Paired side-chain swaps in an 82-residue minibinder against a putative alkylmercury lyase from Actinomycetota

Target, a putative alkylmercury lyase (possibly one domain of it): MEITLLYFDGCPNWKVADQRLQLLAAEHRELTVIHQLVETPEQAIDVGFFGSPSLQLNGADLFAEPDSQVGLACRRYNTPDGYEGAPTLSQLRAALAVE
Binder, starting design: RRKKKRELIEEYKKFIKYQREYAEKKFGDSETLEQFFNSHENQLRQIEEEDDETDEEEIYDYFYANKKQMEKYIDMLERRRR

In silico complex, binder last:
């Protein structure tokens, strides 16, 4: 299972998302984390980048909402504790269907 | 806190407006350029609509990162025109 972490350099929270994904990959050998830098609006359109960080499985954003919009900007995630810069570990487990 | 958050938002609105006007004047209009600036404005609107519990320092960091990305993209466009 390949999970793509899309980001732009300088976004404050993509490293937090990466750390959480690496914890899951250590627990689940079937998970492979791929990093993909998005540098231009054209690239963002091509890959369906909804802001940094984004997480995709099979080319689809794991946290897409009906009003999600392609954009080369920082992304905020709605979590049980409010808006944060990355999904919580629990949200990642649920989205990836892992324990 | 609301006052300081509102000041950060207003400053960022002015920054986006300035960058959009500069880029349109220098490179002309395009759908890609329009979508780029619209996405930043939509992110700003989201932050305006969040409740007052959002940390002002966190908001500053987001705006700073977004400002740097806009400047980086514009610098890239200038390099292409050489």
């Amino acid at each position: 299972m390949e999970i793509t972490l899309l980001y732009f350099d300088g976004c404050p929270n993509w490293k937090v998302a990466d750390q959480r994904l690496q914890l899951l990959a250590a627990e689940h050998r079937e998970l492979t984390v791929i990093h993909q830098l998005v540098e231009t609006p054209e690239q963002a359109i091509d890959v369906g980048f909804f802001g940094s960080p984004s997480l995709q499985l099979n080319g689809a954003d794991l946290f897409a909402e009906p009003d999600s919009q392609v954009g080369l900007a920082c992304r905020r995630y709605n979590t049980p504790d409010g808006y944060e810069g990355a999904p919580t570990l629990s949200q990642l487990r649920a989205a990836l269907a892992v324990e | 806190r609301r006052k300081k958050k509102r000041e950060l938002i207003e400053e960022y609105k002015k920054f986006i407006k300035y960058q959009r006007e500069y880029a349109e004047k220098k490179f002309g209009d395009s759908e890609t350029l329009e979508q780029f600036f619209n996405s930043h404005e939509n992110q700003l609107r989201q932050i305006e609509e969040e409740d007052d519990e959002t940390d002002e320092e966190e908001i500053y960091d987001y705006f700073y990162a977004n400002k740097k990305q806009m400047e980086k993209y514009i610098d890239m466009l200038e390099r292409r025109r050489r």

The target surface combines short helical stretches with loops. Asn13, Pro41, Glu42 and Ile45 lie in helices; Phe8 to Gly10, Pro12, Thr40, Asp67, the run from Gln69 to Arg76, and Tyr83 to Gly85 lie in loops. The binder meets this surface with its second and third helices and the loop between them. In the starting design, binder Thr32 and Phe36 lie against the target's Pro41, Tyr62 reaches Asn13 and Arg76, and Glu50 and Glu58 both pair with Arg76. Complexes and binding effects alike are judged from computer models, not measured. Each variant is compared with the best design so far, called the reference.

The first variant carries Y62F and A65G, both on the binder's third helix. In the starting design, Tyr62 packs against the target's Pro12, Cys74 and Arg76 and hydrogen-bonds to Asn13, Arg76 and the backbone of Gly85, while Ala65 makes only slight contact around Cys74. The predicted effect is negative, and the starting design remains the reference. Phe62 packs on Cys74, Arg75 and Arg76 but has no hydrogen bonds, and Gly65 touches even less than Ala65. Losing the tyrosine hydroxyl probably contributes, though the swaps are not separated.

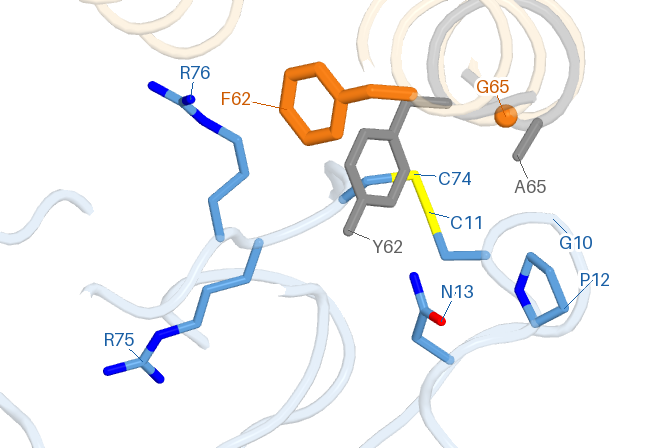
Close-up of Y62F and A65G, old side chains gray and new ones orange, with target residues including Pro12, Asn13, Cys74 and Arg76 in blue. Throughout, dashed lines are the polar contacts of just the one model drawn; a bond that most other predictions lack is treated as absent in the text.

Next come Q43L, on helix 2, and Y62Q. Gln43 packs on the target's Cys74 and hydrogen-bonds to its backbone; Tyr62 has the contacts described above. Predicted affinity rises by a large margin, and this variant becomes the reference. Leu43 packs on Cys74 and Arg76. Gln62 keeps hydrogen bonds to Asn13 and Arg76, adds one to the backbone of Arg75, and still packs on Cys74. A likely reason is that an apolar residue at 43 and a polar one at 62 share this patch well, but the pair is tested only together.

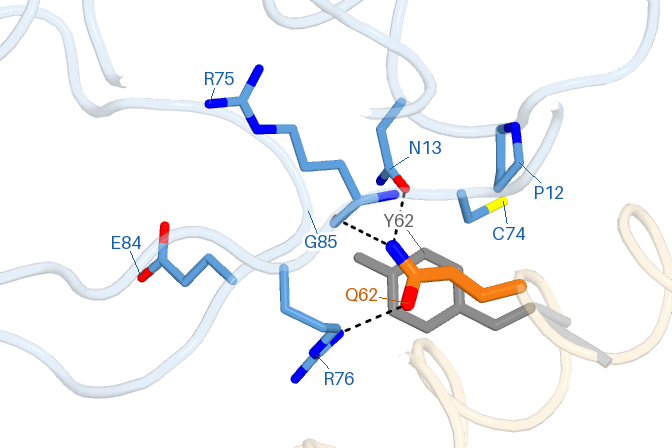
Close-up of Y62Q with target residues including Asn13, Cys74, Arg75 and Arg76.

E50D and Q69M are then made together. Glu50, in the loop between the helices, forms a salt bridge with the target's Arg76 and packs on Tyr83; Gln69, on helix 3, packs on Phe8 and Leu72. The variant is expected to reduce affinity, so the reference stands. Asp50 and Met69 keep the same listed contacts as their predecessors. The visible losses are at neighboring binder residues: Glu58 gives up its salt bridge with Arg76, and Gln62 its hydrogen bond to Asn13. That weaker polar network may account for the fall.

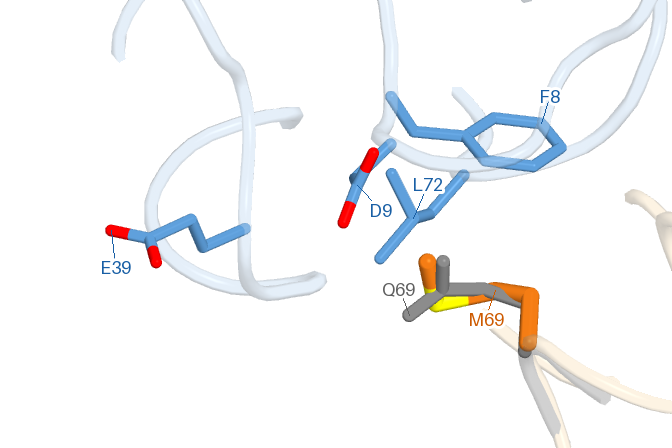
Close-up of Q69M with target residues Phe8, Asp9, Glu39 and Leu72.

The following variant combines S39N and Y73K. Ser39, on helix 2, packs on the target's Gly71, and Tyr73, on helix 3, packs on Pro41. Predicted affinity falls sharply, and neither swap is kept. The model gives no reliable placement of the variant, so there are no new contacts to read. One possible factor is the exchange of an aromatic ring for a charged lysine beside Pro41, but the larger Asn39 could matter as much.

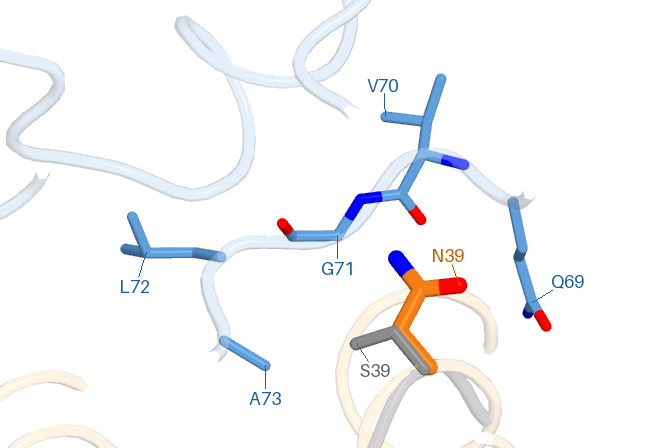
Close-up of S39N, with the variant laid onto the earlier design's pose, and target residues Gln69 to Ala73.

E58S and D61E alter the start of helix 3. Glu58 forms a salt bridge with the target's Arg76, packs on Glu84, and hydrogen-bonds to Asn13 and the backbone of Gly85; Asp61 packs on Pro12. The predicted effect is close to nil, and the reference is unchanged. Ser58 retains only a hydrogen bond to Arg76, and Glu61 makes slight contact with Pro12. So much lost contact at so little cost is not explained by the contacts themselves; Arg76 may be served well enough by its other binder partners.

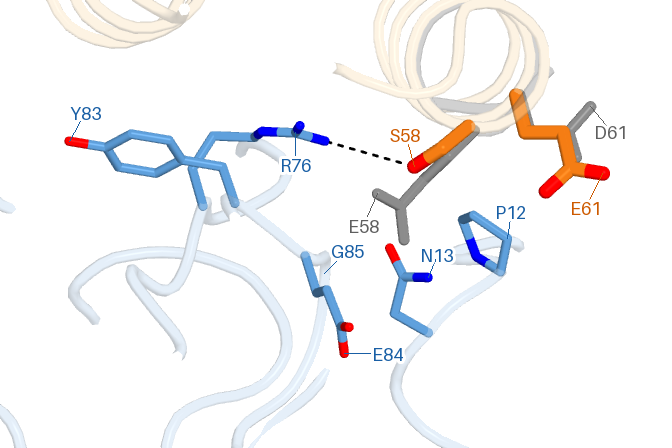
Close-up of E58S and D61E with target residues including Pro12, Asn13, Arg76 and Gly85.

In L43I with D61S, the first swap replaces a leucine that packs on the target's Cys74 and Arg76, and the second an aspartate that packs on Pro12. Predicted affinity hardly moves, and the reference carries on as before. Ile43 makes only slight contact with Ala73 and Cys74, while Ser61 still packs on Pro12. Gln62 now packs on Arg76, and Ser39 loses Gly71. Isoleucine is as apolar as leucine, which may be why the exchange is tolerated.

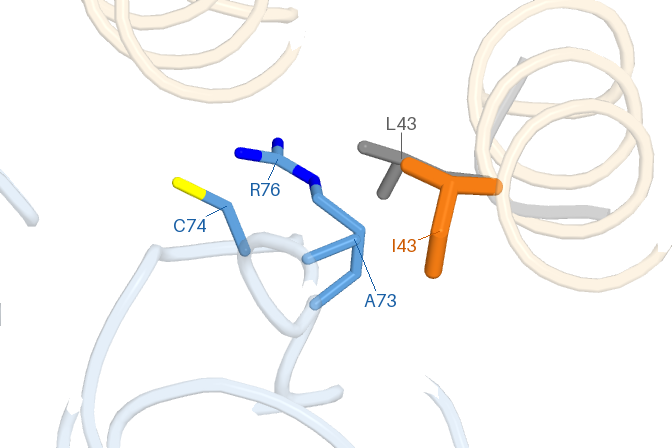
Close-up of L43I with target residues Ala73, Cys74 and Arg76.

Y73F and M76F sit near the far end of the contact made by helix 3. Tyr73 packs on the target's Pro41, and Met76 on Thr40. This variant is expected to reduce affinity and is set aside. Phe73 keeps Pro41, whereas Phe76 leaves Thr40 and only grazes Glu42; elsewhere, Asn42 gains a hydrogen bond to Gln69. The rigid ring at 76 probably fits less well than the flexible methionine, although the swaps are not tested apart here.

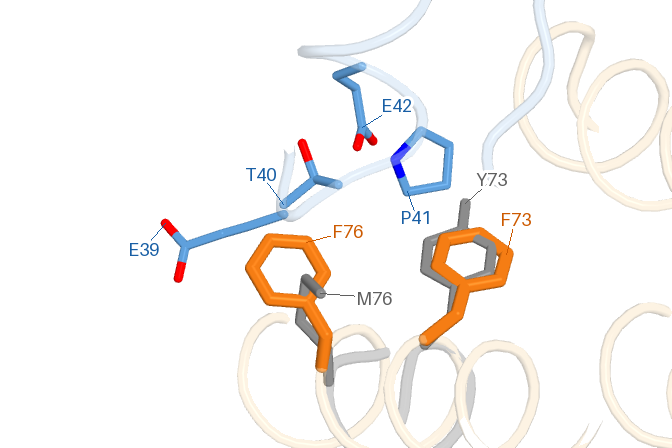
Close-up of Y73F and M76F with target residues Glu39, Thr40, Pro41 and Glu42.

S39H is paired with E50T. Ser39 packs on the target's Gly71; Glu50 holds its salt bridge with Arg76 and packs on Tyr83. The predicted effect is strongly negative, and the reference stays in place. His39 packs on Gln69, Val70 and Gly71, so it gains surface, but the binder's Gln35 and His40 lose their hydrogen bonds to the backbones of Val70 and Leu72. Thr50 keeps only Tyr83. The uncharged threonine cannot pair with Arg76, a plausible part of the loss; how much the histidine adds is unknown.

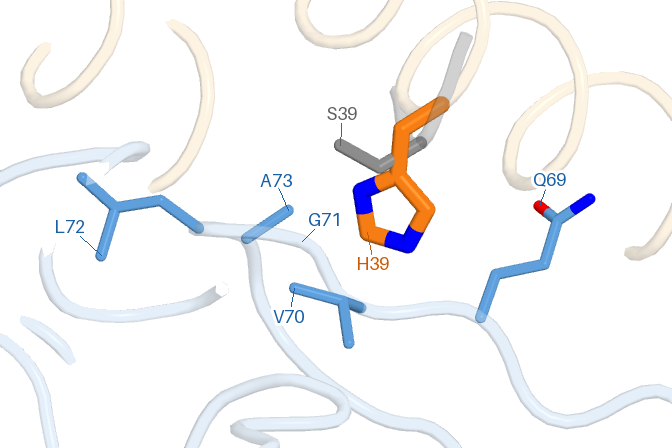
Close-up of S39H with target residues Gln69, Val70, Gly71, Leu72 and Ala73.

With E50Q and R80K, both swapped residues start in salt bridges: Glu50 with the target's Arg76, and Arg80, on helix 3, with Glu42. Glu50 also packs on Tyr83. Predicted affinity falls, and the reference is retained. Gln50 hydrogen-bonds to Arg76 and still packs on Tyr83, but Lys80 has no steady partner on the target. The likely reason is the loss of charge pairing, at one position or both.

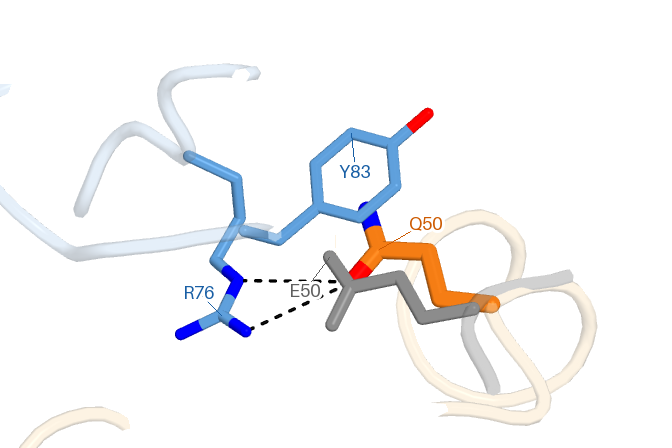
Close-up of E50Q with target residues Arg76 and Tyr83.

T32W and H40I both fall on helix 2. Thr32 packs on the target's Pro41, Glu42 and Ile45; His40 packs on Ala73 and hydrogen-bonds to the backbone of Leu72. The predicted effect is negative, and the design goes no further. Trp32 packs on Glu42 and Ile45 but no longer on Pro41, and Ile40 makes just slight contact with Leu72 and Ala73. Gln35 and Gln46 pick up packing on Ile45 and Arg76 without making up the difference. Isoleucine's side chain cannot hydrogen-bond to the Leu72 backbone, which may explain part of the fall.

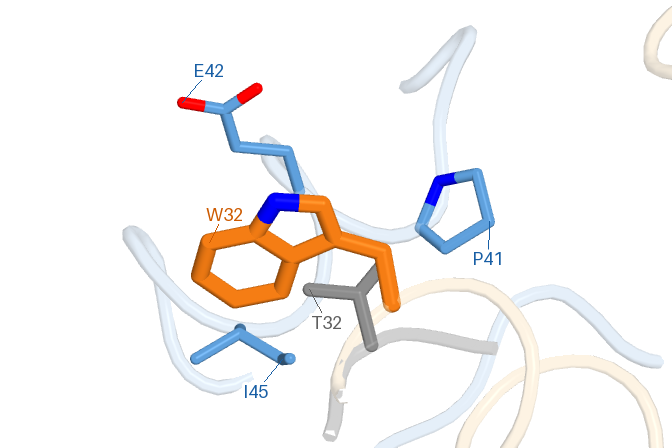
Close-up of T32W with target residues Pro41, Glu42 and Ile45.

F36M and D61N are introduced together. Phe36, on helix 2, packs on the target's Pro41 and Leu72, and Asp61 packs on Pro12. The variant comes out level with the reference, which is kept. Met36 holds Pro41 but not Leu72, and Asn61 stays on Pro12. Around them, Tyr73 gains packing and a hydrogen bond at Glu42, while Arg80 loses its salt bridge there. These gains and losses may simply offset one another.

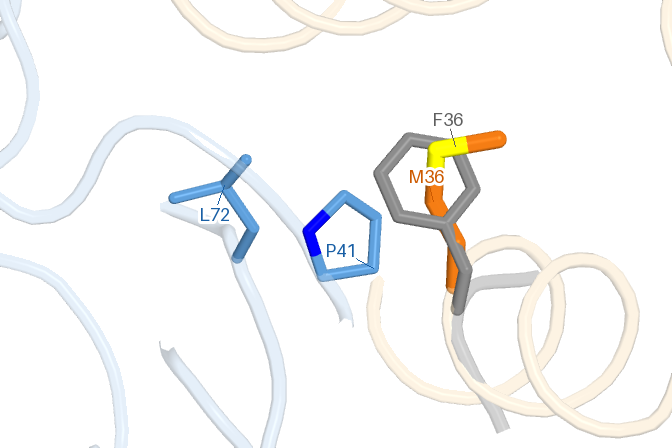
Close-up of F36M with target residues Pro41 and Leu72.

E50W is combined with R80K. As before, Glu50 bridges to the target's Arg76 and packs on Tyr83, and Arg80 bridges to Glu42. Predicted affinity falls by a large margin, and the reference holds. Trp50 packs on Tyr83 alone, Lys80 again lacks a steady contact, Ile47 comes off Arg76, and Gln62 loses Asn13. Because the E50Q variant carries the same R80K and fares less badly, tryptophan looks the poorer choice at 50, probably because it offers Arg76 neither a charge nor the polar amide of glutamine.

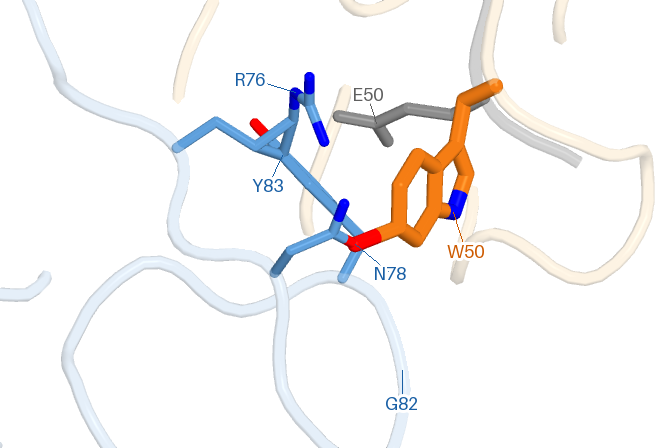
Close-up of E50W with target residues Arg76, Asn78, Gly82 and Tyr83.

Q35I and E58F each put an apolar residue in a polar one's place. Gln35, on helix 2, packs on the target's Val70 and hydrogen-bonds to its backbone; Glu58 contacts Asn13, Arg76, Glu84 and Gly85. The pair is expected to reduce affinity, leaving the reference as it was. Ile35 packs on Ile45 and Val70, and Phe58 on Arg76, Glu84 and Gly85, but Asp61 loses Pro12 and Gln62 loses Asn13. Since serine at 58 is tolerated alongside D61E, missing charge alone is a weak explanation; the bulk of phenylalanine may disturb its neighbors.

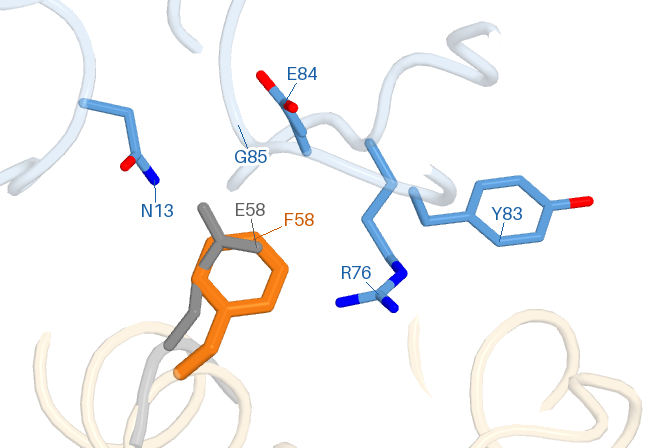
Close-up of E58F with target residues including Asn13, Arg76, Glu84 and Gly85.

A65I and Q69M enlarge or alter side chains on helix 3. Ala65 packs on the target's Phe8; Gln69 packs on Phe8 and Leu72. Predicted affinity drops steeply, and neither swap is adopted. Ile65 packs on Phe8, Pro12 and Cys74, and Met69 keeps its contacts. Yet Glu58 loses its hydrogen bond to the Gly85 backbone, Asp61 its packing on Pro12, and Gln62 its hydrogen bond to Asn13. The larger isoleucine probably crowds out these neighbors, so its own added contact does not pay.

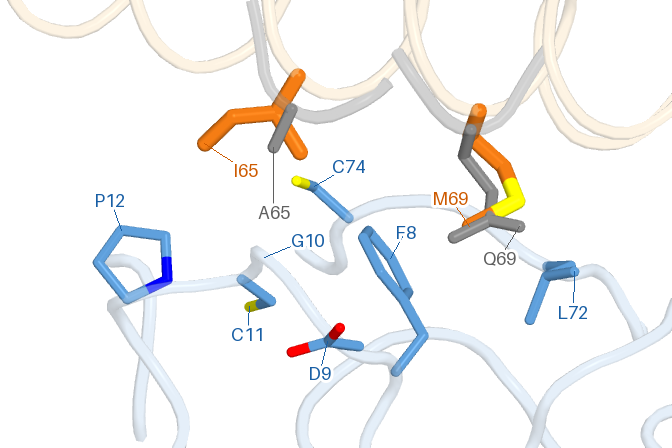
Close-up of A65I and Q69M with target residues including Phe8, Pro12, Leu72 and Cys74.

R1N and H40Q come next. Arg1, at the binder's start, has no steady contact with the target; His40 packs on Ala73 and hydrogen-bonds to the backbone of Leu72. The predicted effect is positive, and this variant becomes the new reference. Asn1 is equally free of the target. Gln40 keeps the hydrogen bond to Leu72 but not the packing on Ala73, and Gln46 gains packing on Arg76. Keeping a polar side chain at 40 fits the result, though the contacts do not show why glutamine should surpass histidine.

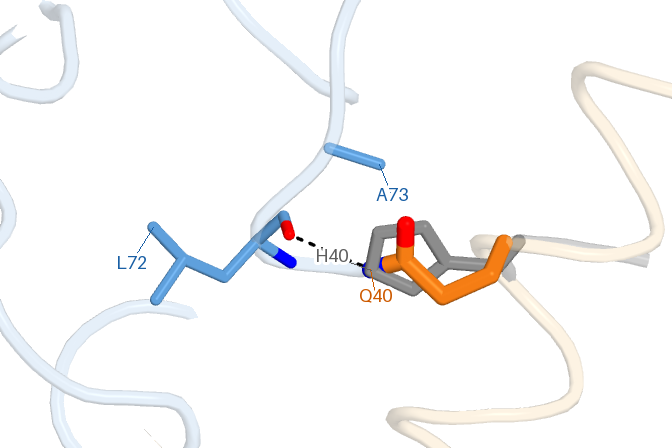
Close-up of H40Q with target residues Leu72 and Ala73.

Built on that reference, N66S and R79E change helix 3. Asn66 packs on the target's Ala73 and Cys74 and hydrogen-bonds to the Cys74 backbone, while Arg79 has no steady contact. Predicted affinity stays about level, and the reference is not replaced. Ser66 and Glu79 both lack steady contacts, and hydrogen bonds from Glu58 to Asn13 and from Gln62 to the Arg75 backbone also disappear. The contacts do not explain why this costs so little.

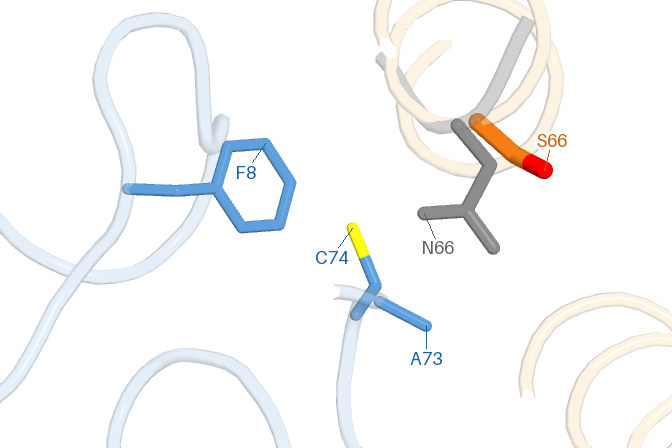
Close-up of N66S with target residues Phe8, Ala73 and Cys74.

Q69V is made with Y73F. Gln69 packs on the target's Phe8 and Leu72 and hydrogen-bonds to the backbone of Asp9; Tyr73 packs on Pro41. No clear predicted change follows, and the reference remains. Val69 keeps Phe8 and Leu72 without the hydrogen bond, and Phe73 keeps Pro41. Retained apolar packing probably makes up for the missing polar contact.

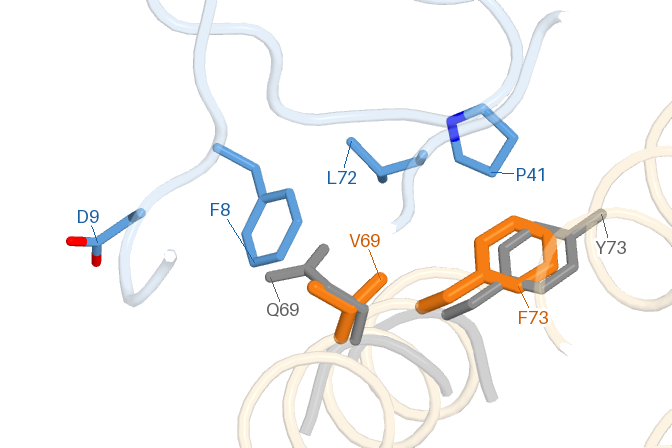
Close-up of Q69V and Y73F with target residues Phe8, Asp9, Pro41 and Leu72.

Q35T and I47V both lie on helix 2. Gln35 packs on the target's Ile45 and Val70, and Ile47 on Arg76. The variant is expected to enhance affinity, and it replaces the reference. Thr35 keeps Ile45 and Val70, while Val47 only brushes Arg76. Arg45 gains a salt bridge with Asp67, and Asn66 loses its packing on Cys74. The new charge pair is a plausible source of the gain, but neither swap is isolated.

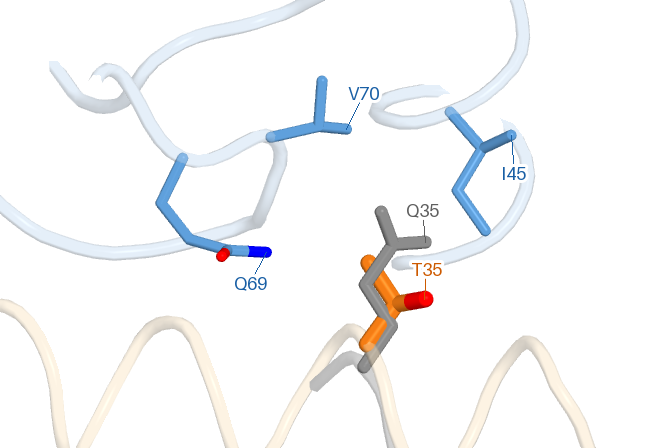
Close-up of Q35T with target residues Ile45, Gln69 and Val70.

This is the overall best design, predicted to bind far better than the starting one. It carries R1N, Q35T, H40Q, Q43L, I47V and Y62Q.

Binder, final design: NRKKKRELIEEYKKFIKYQREYAEKKFGDSETLETFFNSQENLLRQVEEEDDETDEEEIYDQFYANKKQMEKYIDMLERRRR

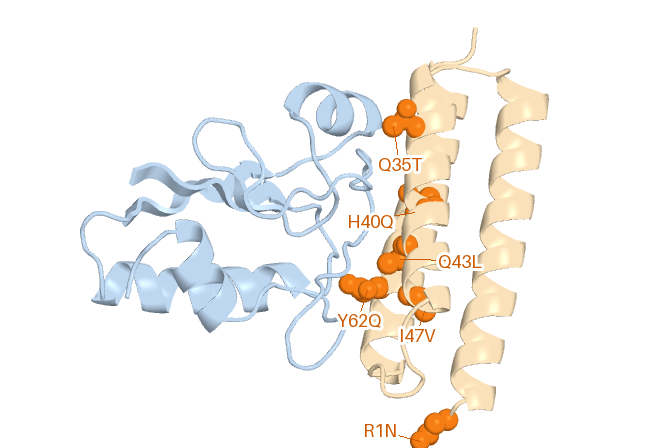
The whole final complex, target pale blue and binder pale orange, with the side chains that differ from the start shown as orange spheres.

The predictions favor a binder that treats the target's Arg76 as a polar anchor. Position 50 wants glutamate: every replacement tried there, even aspartate, belongs to a variant with lower predicted affinity. Position 62 suits glutamine, which reaches both Asn13 and Arg76, and position 43 suits a mid-sized apolar residue against Cys74, with leucine and isoleucine about equal. Position 40 favors a side chain that can hydrogen-bond to the Leu72 backbone, and position 35 a small polar one such as threonine near Ile45 and Val70. Arg45 opposite Asp67 looks useful, as does Arg80 opposite Glu42, though neither is tested alone.

Small residues seem best where the helices run close to the target: serine at 39 beside Gly71, and alanine at 65 near Phe8. Threonine at 32 and methionine at 76 also appear worth keeping. Positions 36, 61, 66, 69 and 73 accept some conservative changes, and 58 accepts serine, but this tolerance does not extend to every residue. What to avoid is bulk that displaces neighboring polar contacts, and large aromatics at 32, 50, 58 or 76. Because all swaps come in pairs, these remain leanings to test one position at a time.